Engineer: The target is the protein called inhibitor of host transcription, possibly only one domain of it. The site crowds many arginines around a few greasy and aromatic side chains, with small polar groups at the edge. A binder has to answer all that positive charge and still bury something oily. Here are the two chains.

Target: MFIETKYTNMRVQIMNAQTMTNEQIAKLFDMKLSSNGFQAIDKKGRGHFLTDLRQRVMKAEKTKAKATKTRKVREEQEPSVSAEDLLHELQSESSDYWFIRDTQPGMDSLTHGLNVYVSAGKPDHHRLIVRSNQLSMKEIDRELGYLNPRKQEEGHHRAKTTVFFSNKTAKEIVEIVEKLKELS

Starting binder: SVPERFERLLDRIERELRAVAGDRERLRAAEARGWREFRAFVEENGLDEEEAEEGLELRIIDAVDDN

Analyst: Everything here, poses and binding outcomes alike, is computed; nothing has been measured. The starting binder touches the target through its second and third helices. Acids on helix 3 face target Arg127, Arg131, Arg150 and Arg158, while Leu58 and Ile61 supply the oily contact. Helix 2 reaches target Glu84, Asp102 and Thr103.

Engineer: Trial 1 is R28F. Arg28, on helix 2, forms a salt bridge with target Glu84. Is any binding benefit predicted?

Analyst: None. It's a predicted liability, so the reference stays. The model can't settle on a pose for Phe28, so there are no new contacts to read. Phenylalanine has no charge to offer Glu84, which may be the cost.

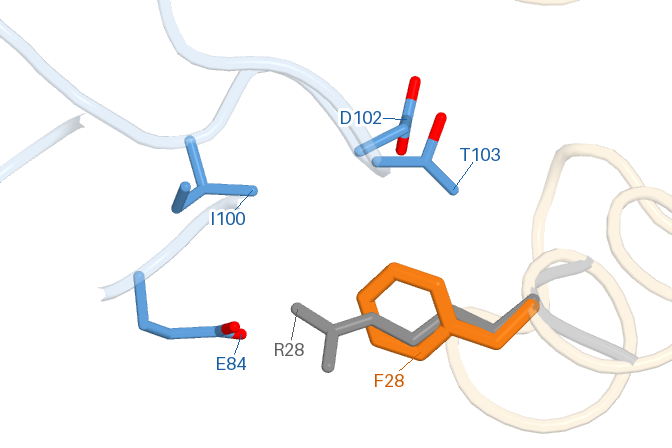
R28F laid onto the earlier design's pose, near target Glu84, Asp102 and Thr103, with the old side chain gray, the new one orange and target residues blue. In every panel, a dashed line is a polar contact in that particular model; a bond that most other predictions lack is treated as absent in the text.

Engineer: Trial 2 is E51I + L58F, both on helix 3. Glu51 only grazes target Lys6 and Arg150; Leu58 packs against Gln152 and Phe164. Would the binder bind better or worse?

Analyst: Worse, by prediction, and the reference stays. Neither new side chain has a trustworthy position. The bulkier ring may not fit where leucine does, but the trial can't separate the two substitutions.

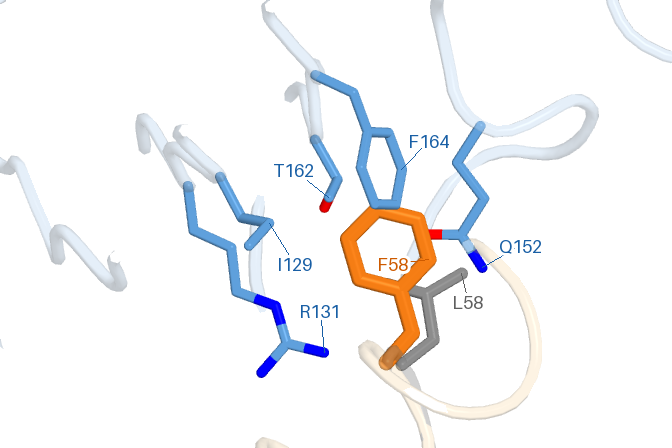
L58F laid onto the earlier design's pose, near target Gln152, Phe164 and Ile129.

Engineer: Trial 3 is E51M + V64H. Glu51 is the same light contact, and Val64, near the end of helix 3, packs on target Asp102. Hypothetically, does this make binding worse or better?

Analyst: Neither; predicted binding is about the same, and the reference stays. His64 still sits against Asp102 and Met51 still brushes Arg150. The pose shifts, and Glu50 loses its hydrogen bond to target Ser166. Position 64 seems able to hold a polar ring.

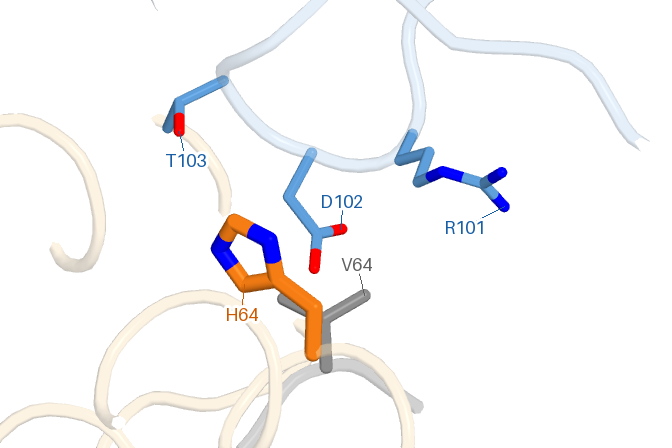
V64H beside target Arg101, Asp102 and Thr103.

Engineer: Trial 4 is E57D + L58E. Glu57 hydrogen-bonds to target Ser119 and forms a salt bridge with Arg127; Leu58 has its packing on Gln152 and Phe164. Any predicted benefit?

Analyst: No, a predicted loss. The reference is unchanged, and the pose is too uncertain to show new contacts. A charged side chain is a poor replacement for leucine against Phe164, which is a plausible cause, though E57D came along too.

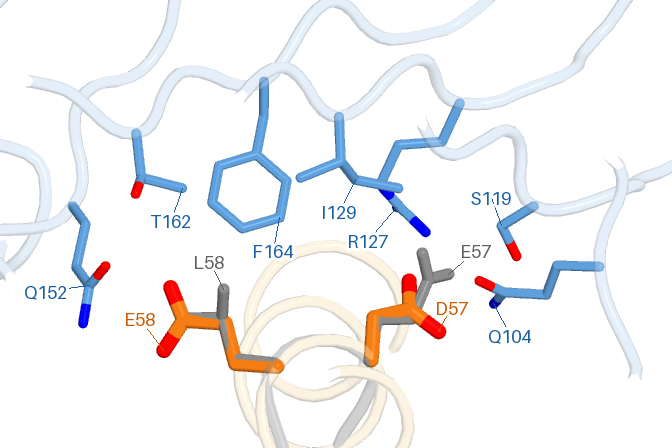
E57D and L58E laid onto the earlier design's pose, near target Ser119, Arg127, Gln152 and Phe164.

Engineer: Trial 5 is L47M, in the loop between helices 2 and 3. Leu47 has no lasting contact with the target. Better or worse?

Analyst: Neither; the prediction is similar binding, and the reference stays. Met47 makes no lasting contact either, though the pose moves. One oily side chain replaces another away from the interface, so little change is unsurprising.

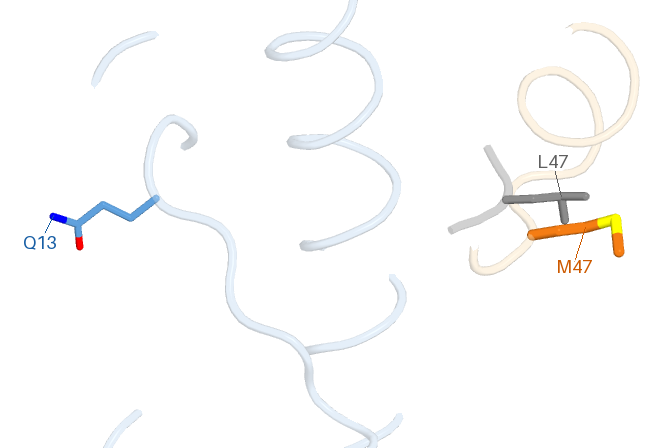
L47M, with target Gln13 drawn.

Engineer: Trial 6 is L27F + E53K. Leu27, on helix 2, packs on target Asp102; Glu53, on helix 3, forms a salt bridge with Arg127. Hypothetically, worse or better?

Analyst: Neither, on the prediction; the reference stays. Phe27 keeps the Asp102 contact, but Lys53 puts a positive charge close to Arg127. In the shifted pose, Glu50 and Glu54 both form salt bridges with Arg127, while Arg28 loses Glu84. Neighboring acids may be covering for the lost one.

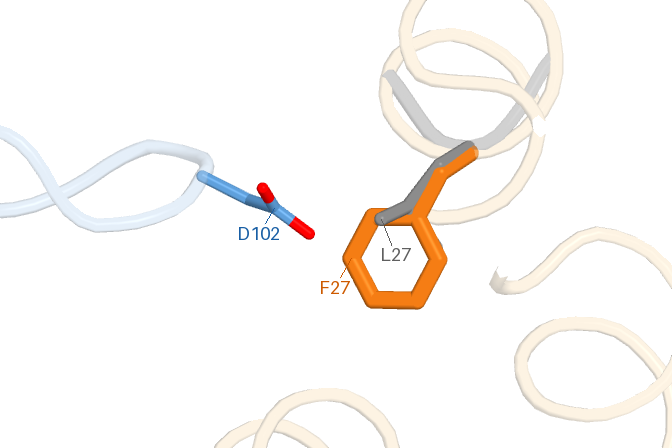
L27F near target Asp102, with the old binder laid onto the new pose.

Engineer: Trial 7 is E44D + E57D. Glu44, on helix 2, has no steady contact; Glu57 holds Ser119 and Arg127. Is there a binding benefit?

Analyst: Yes, a predicted benefit, and both substitutions enter the reference. Asp57 keeps the hydrogen bond to Ser119 and the salt bridge with Arg127; Asp44 still touches nothing steadily. The shorter acid evidently serves at 57, so L58E looks the likelier culprit in trial 4. The contacts don't explain the gain itself.

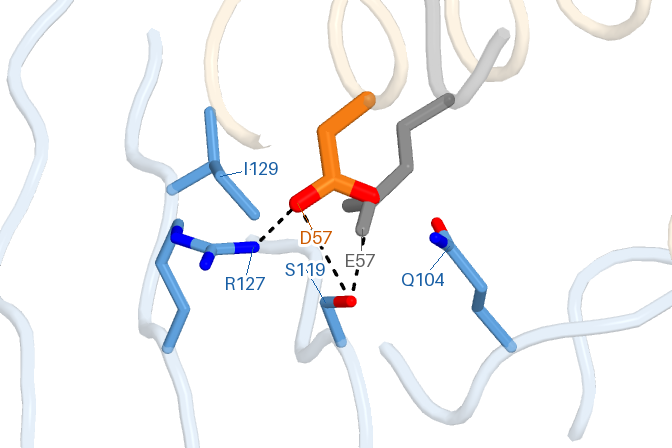
E57D near target Ser119, Arg127 and Ile129.

Engineer: Trial 8 is R28I + I60V. Arg28 now bridges to Glu84, hydrogen-bonds to the backbone of Asp102 and packs on Thr103. Ile60, on helix 3, only skims Thr103 and Gln104. Better or worse?

Analyst: Worse, the model predicts, so the reference holds. No reliable pose emerges. Isoleucine can't replace arginine's charge or hydrogen bonding, which fits trial 1, but I60V may contribute.

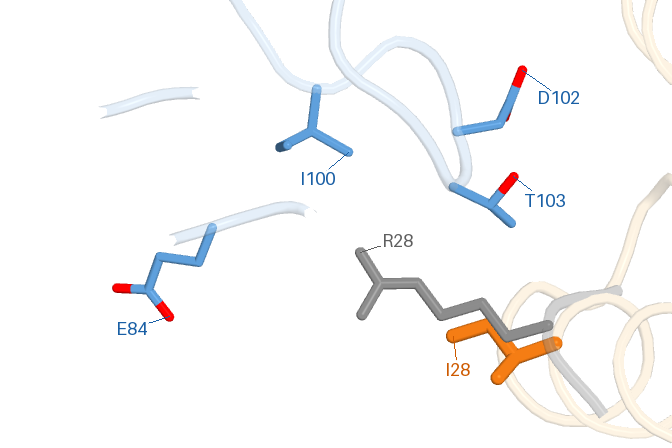
R28I near target Glu84, Ile100, Asp102 and Thr103.

Engineer: Trial 9 is I60R + D62V. Ile60 has that same slight contact. Asp62, also on helix 3, bridges to target Arg131 and hydrogen-bonds to His156. Hypothetically, worse or better?

Analyst: Much worse, by prediction; the reference stays. The new pose can't be trusted. Together the substitutions add a positive charge and remove a negative one at an arginine-rich surface, a likely problem, but their shares are unknown.

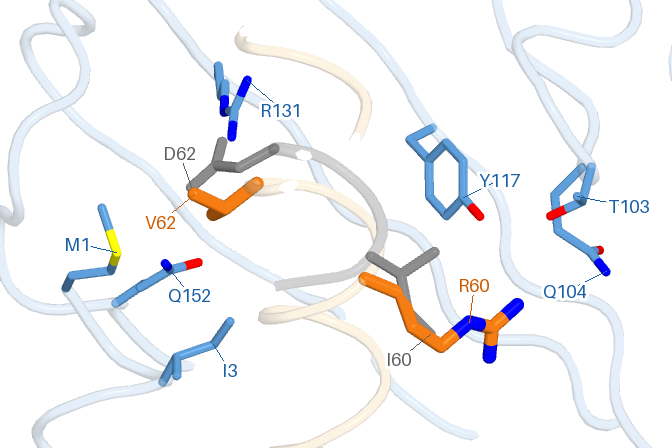
I60R and D62V near target Thr103, Gln104, Tyr117 and Arg131.

Engineer: Trial 10 is L58Y + D65E. Leu58 packs on Gln152 and Phe164; Asp65, late in helix 3, contacts Tyr117 and bridges to Arg131. Any gain?

Analyst: None; a large predicted loss, and the reference stays. Again there is no dependable pose. D65E preserves charge but adds length, while L58Y adds a bulky, polar-tipped ring. Either could disturb the fit.

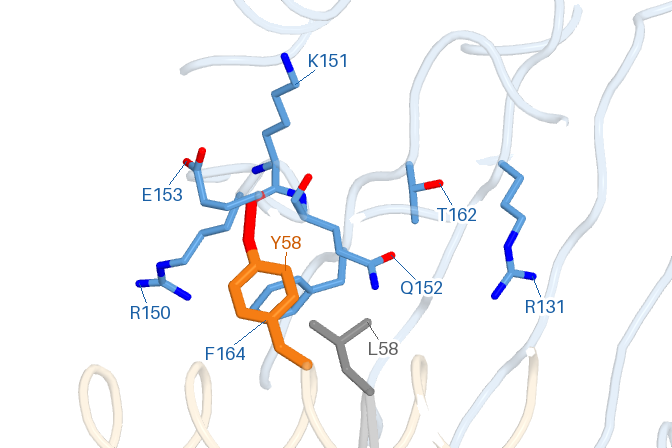
L58Y near target Arg150, Gln152, Thr162 and Phe164.

Engineer: Trial 11 is R24S + E53M. Arg24, on helix 2, packs on Asp102 and hydrogen-bonds to its backbone; Glu53 bridges to Arg127. Better or worse?

Analyst: Worse, as modelled, and neither is kept. Ser24 still hydrogen-bonds to Asp102, and Met53 packs on Arg127. What disappears is charge: methionine can't form the salt bridge, and serine is neutral beside an aspartate.

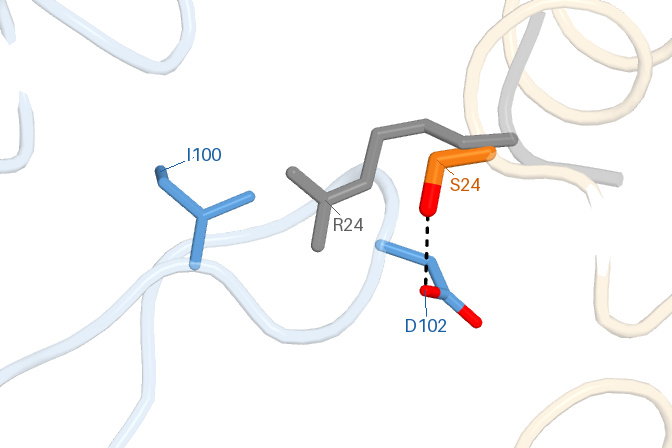
R24S near target Ile100 and Asp102.

Engineer: Trial 12 is E7M + I60F. Glu7, on helix 1, has no steady contact, and Ile60 has its faint one. Hypothetically, worse or better?

Analyst: Worse, according to the prediction; the reference stands. The pose is unreliable, and the old contacts don't explain the loss.

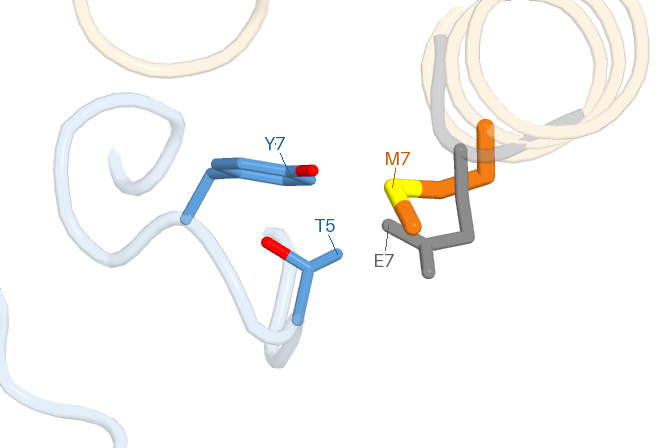
E7M, with target Thr5 and Tyr7 drawn.

Engineer: Trial 13 is R39Y. Arg39, on helix 2, makes no steady contact. Is any benefit predicted?

Analyst: Yes, a predicted benefit, and Tyr39 joins the reference. It packs on target Arg74, while Glu53 gains packing on Arg127 and Asp57 on Ile129. An aromatic ring probably suits an arginine neighbor better than another positive charge does.

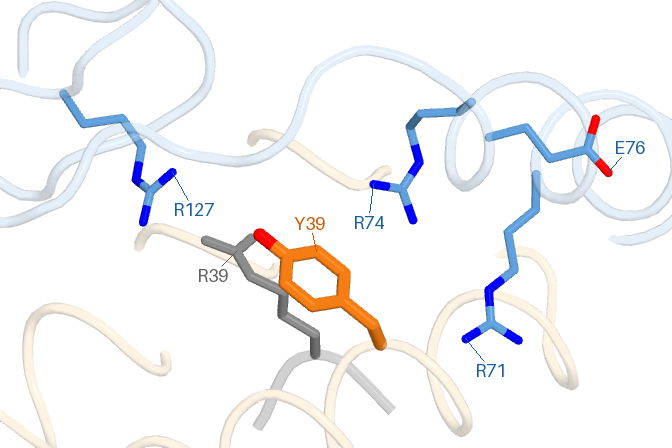
R39Y near target Arg71, Arg74 and Arg127.

Engineer: Trial 14 is F38L + E54Y. Phe38, on helix 2, has no steady contact. Glu54, on helix 3, packs on Arg150 and Phe164 and bridges to Arg150. Better or worse?

Analyst: Better, on the prediction, and both are carried forward. Tyr54 gives up the salt bridge but packs on Arg127, Arg150 and Phe164; Leu38 touches nothing steadily. A ring can suit both arginine and phenylalanine, though F38L may share the credit.

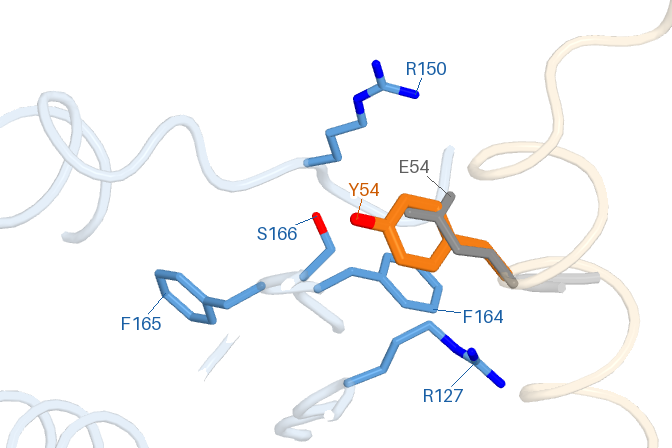
E54Y near target Arg127, Arg150, Phe164 and Ser166.

Engineer: Trial 15 is D44E + V64P. Asp44 has no steady contact, and Val64 packs on Asp102. Hypothetically, worse or better?

Analyst: Better, the model expects, and both enter the reference, returning 44 to glutamate. Pro64 still packs on Asp102. Arg24 gains Ile100 and Arg28 hydrogen-bonds to Thr103's backbone, but Asp65 loses Tyr117. With contacts both won and lost, the cause is unclear.

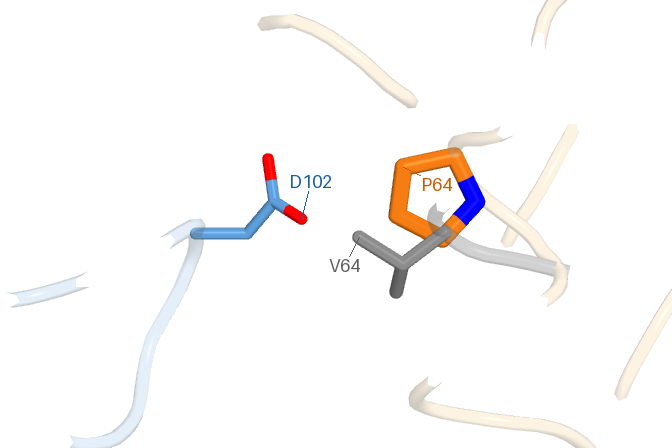
V64P beside target Asp102.

Engineer: Trial 16 is D48M + P64K. Asp48, in the loop before helix 3, has no steady contact; Pro64 packs on Asp102. Any benefit?

Analyst: No, a severe predicted loss, so the reference stays. No firm pose appears. Lysine near Asp102 sounds favorable on charge alone, so the contacts don't explain this. D48M does remove a negative charge from a binder facing a positive target.

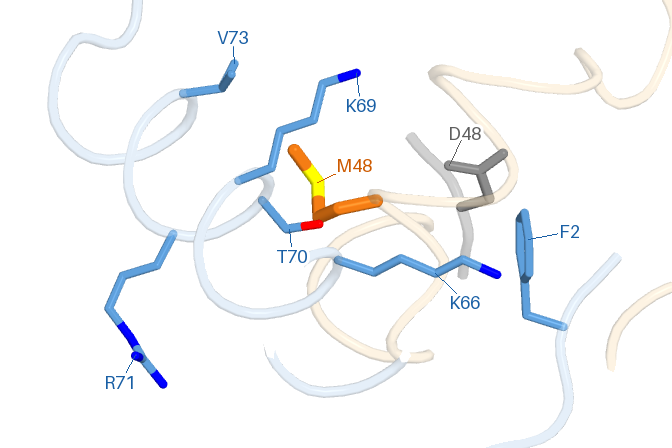
D48M laid onto the earlier design's pose, near target Lys66, Lys69, Thr70 and Arg71.

Engineer: Trial 17 is E43D + P64S. Glu43, on helix 2, has no steady contact, and Pro64 packs on Asp102. Better or worse?

Analyst: Better, by prediction, and both are kept. Asp43 packs on Thr70 and forms a salt bridge with Arg74; Ser64 hydrogen-bonds to Asp102. Asp65 regains Tyr117, though Arg24 loses Ile100. New charge pairing and a polar contact plausibly help, in unknown proportion.

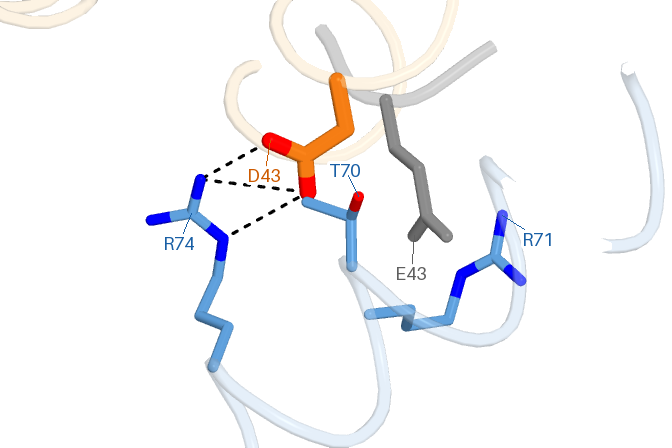
E43D near target Thr70, Arg71 and Arg74.

Engineer: Trial 18 is E31A. Glu31, on helix 2, packs on and hydrogen-bonds to Thr103. Hypothetically, worse or better?

Analyst: Neither; predicted binding is about the same, and glutamate stays. Ala31 just grazes Thr103, but Arg24 and Arg28 pick up Asp102, and Ile60 packs on Thr103. Those neighbors may compensate.

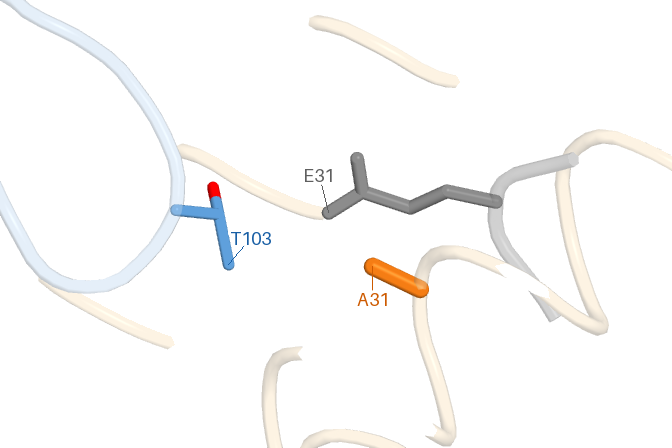
E31A beside target Thr103.

Engineer: Which design is best overall?

Analyst: The reference from trial 17, predicted to bind far better than the start.

Final binder: SVPERFERLLDRIERELRAVAGDRERLRAAEARGWRELYAFVDENGLDEEEAEYGLDLRIIDASDDN

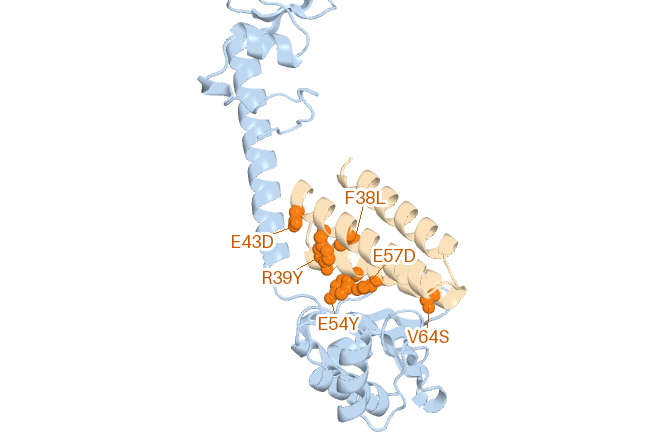
The whole final complex, with the target pale blue, the binder pale orange and side chains that differ from the start shown as orange spheres.

Engineer: What does this target want from a binder?

Analyst: The predictions favor acids on helix 3 facing the arginines. Position 57 accepts Glu or Asp against Arg127 and Ser119. Asp62 and Asp65 serve Arg131, His156 and Tyr117; their replacements fare very badly, but only in pairs. Glu53 is less strict: Lys is tolerated in one pair, while Met sits in a losing one.

Leucine is the safest choice at 58, against Gln152 and Phe164. Phe, Glu and Tyr all appear in losing pairs, though none is tested alone. Tyrosine is favored at 39, where it wins alone beside Arg74, and at 54, where F38L accompanies it.

On helix 2, Arg28 is worth keeping: Phe loses alone and Ile loses in a pair. Its Glu84 bridge isn't the whole story, since trial 6 loses that without a predicted penalty. Asp43 looks useful near Arg74, and Glu31 can be trimmed to Ala at little predicted cost. At 64, facing Asp102, Ser and Pro sit in winning pairs and His is tolerated, but Lys belongs to a very poor one.

So the predictions advise against oily replacements for Arg28, bulky or charged ones for Leu58, and giving up acids near the arginines without something to compensate.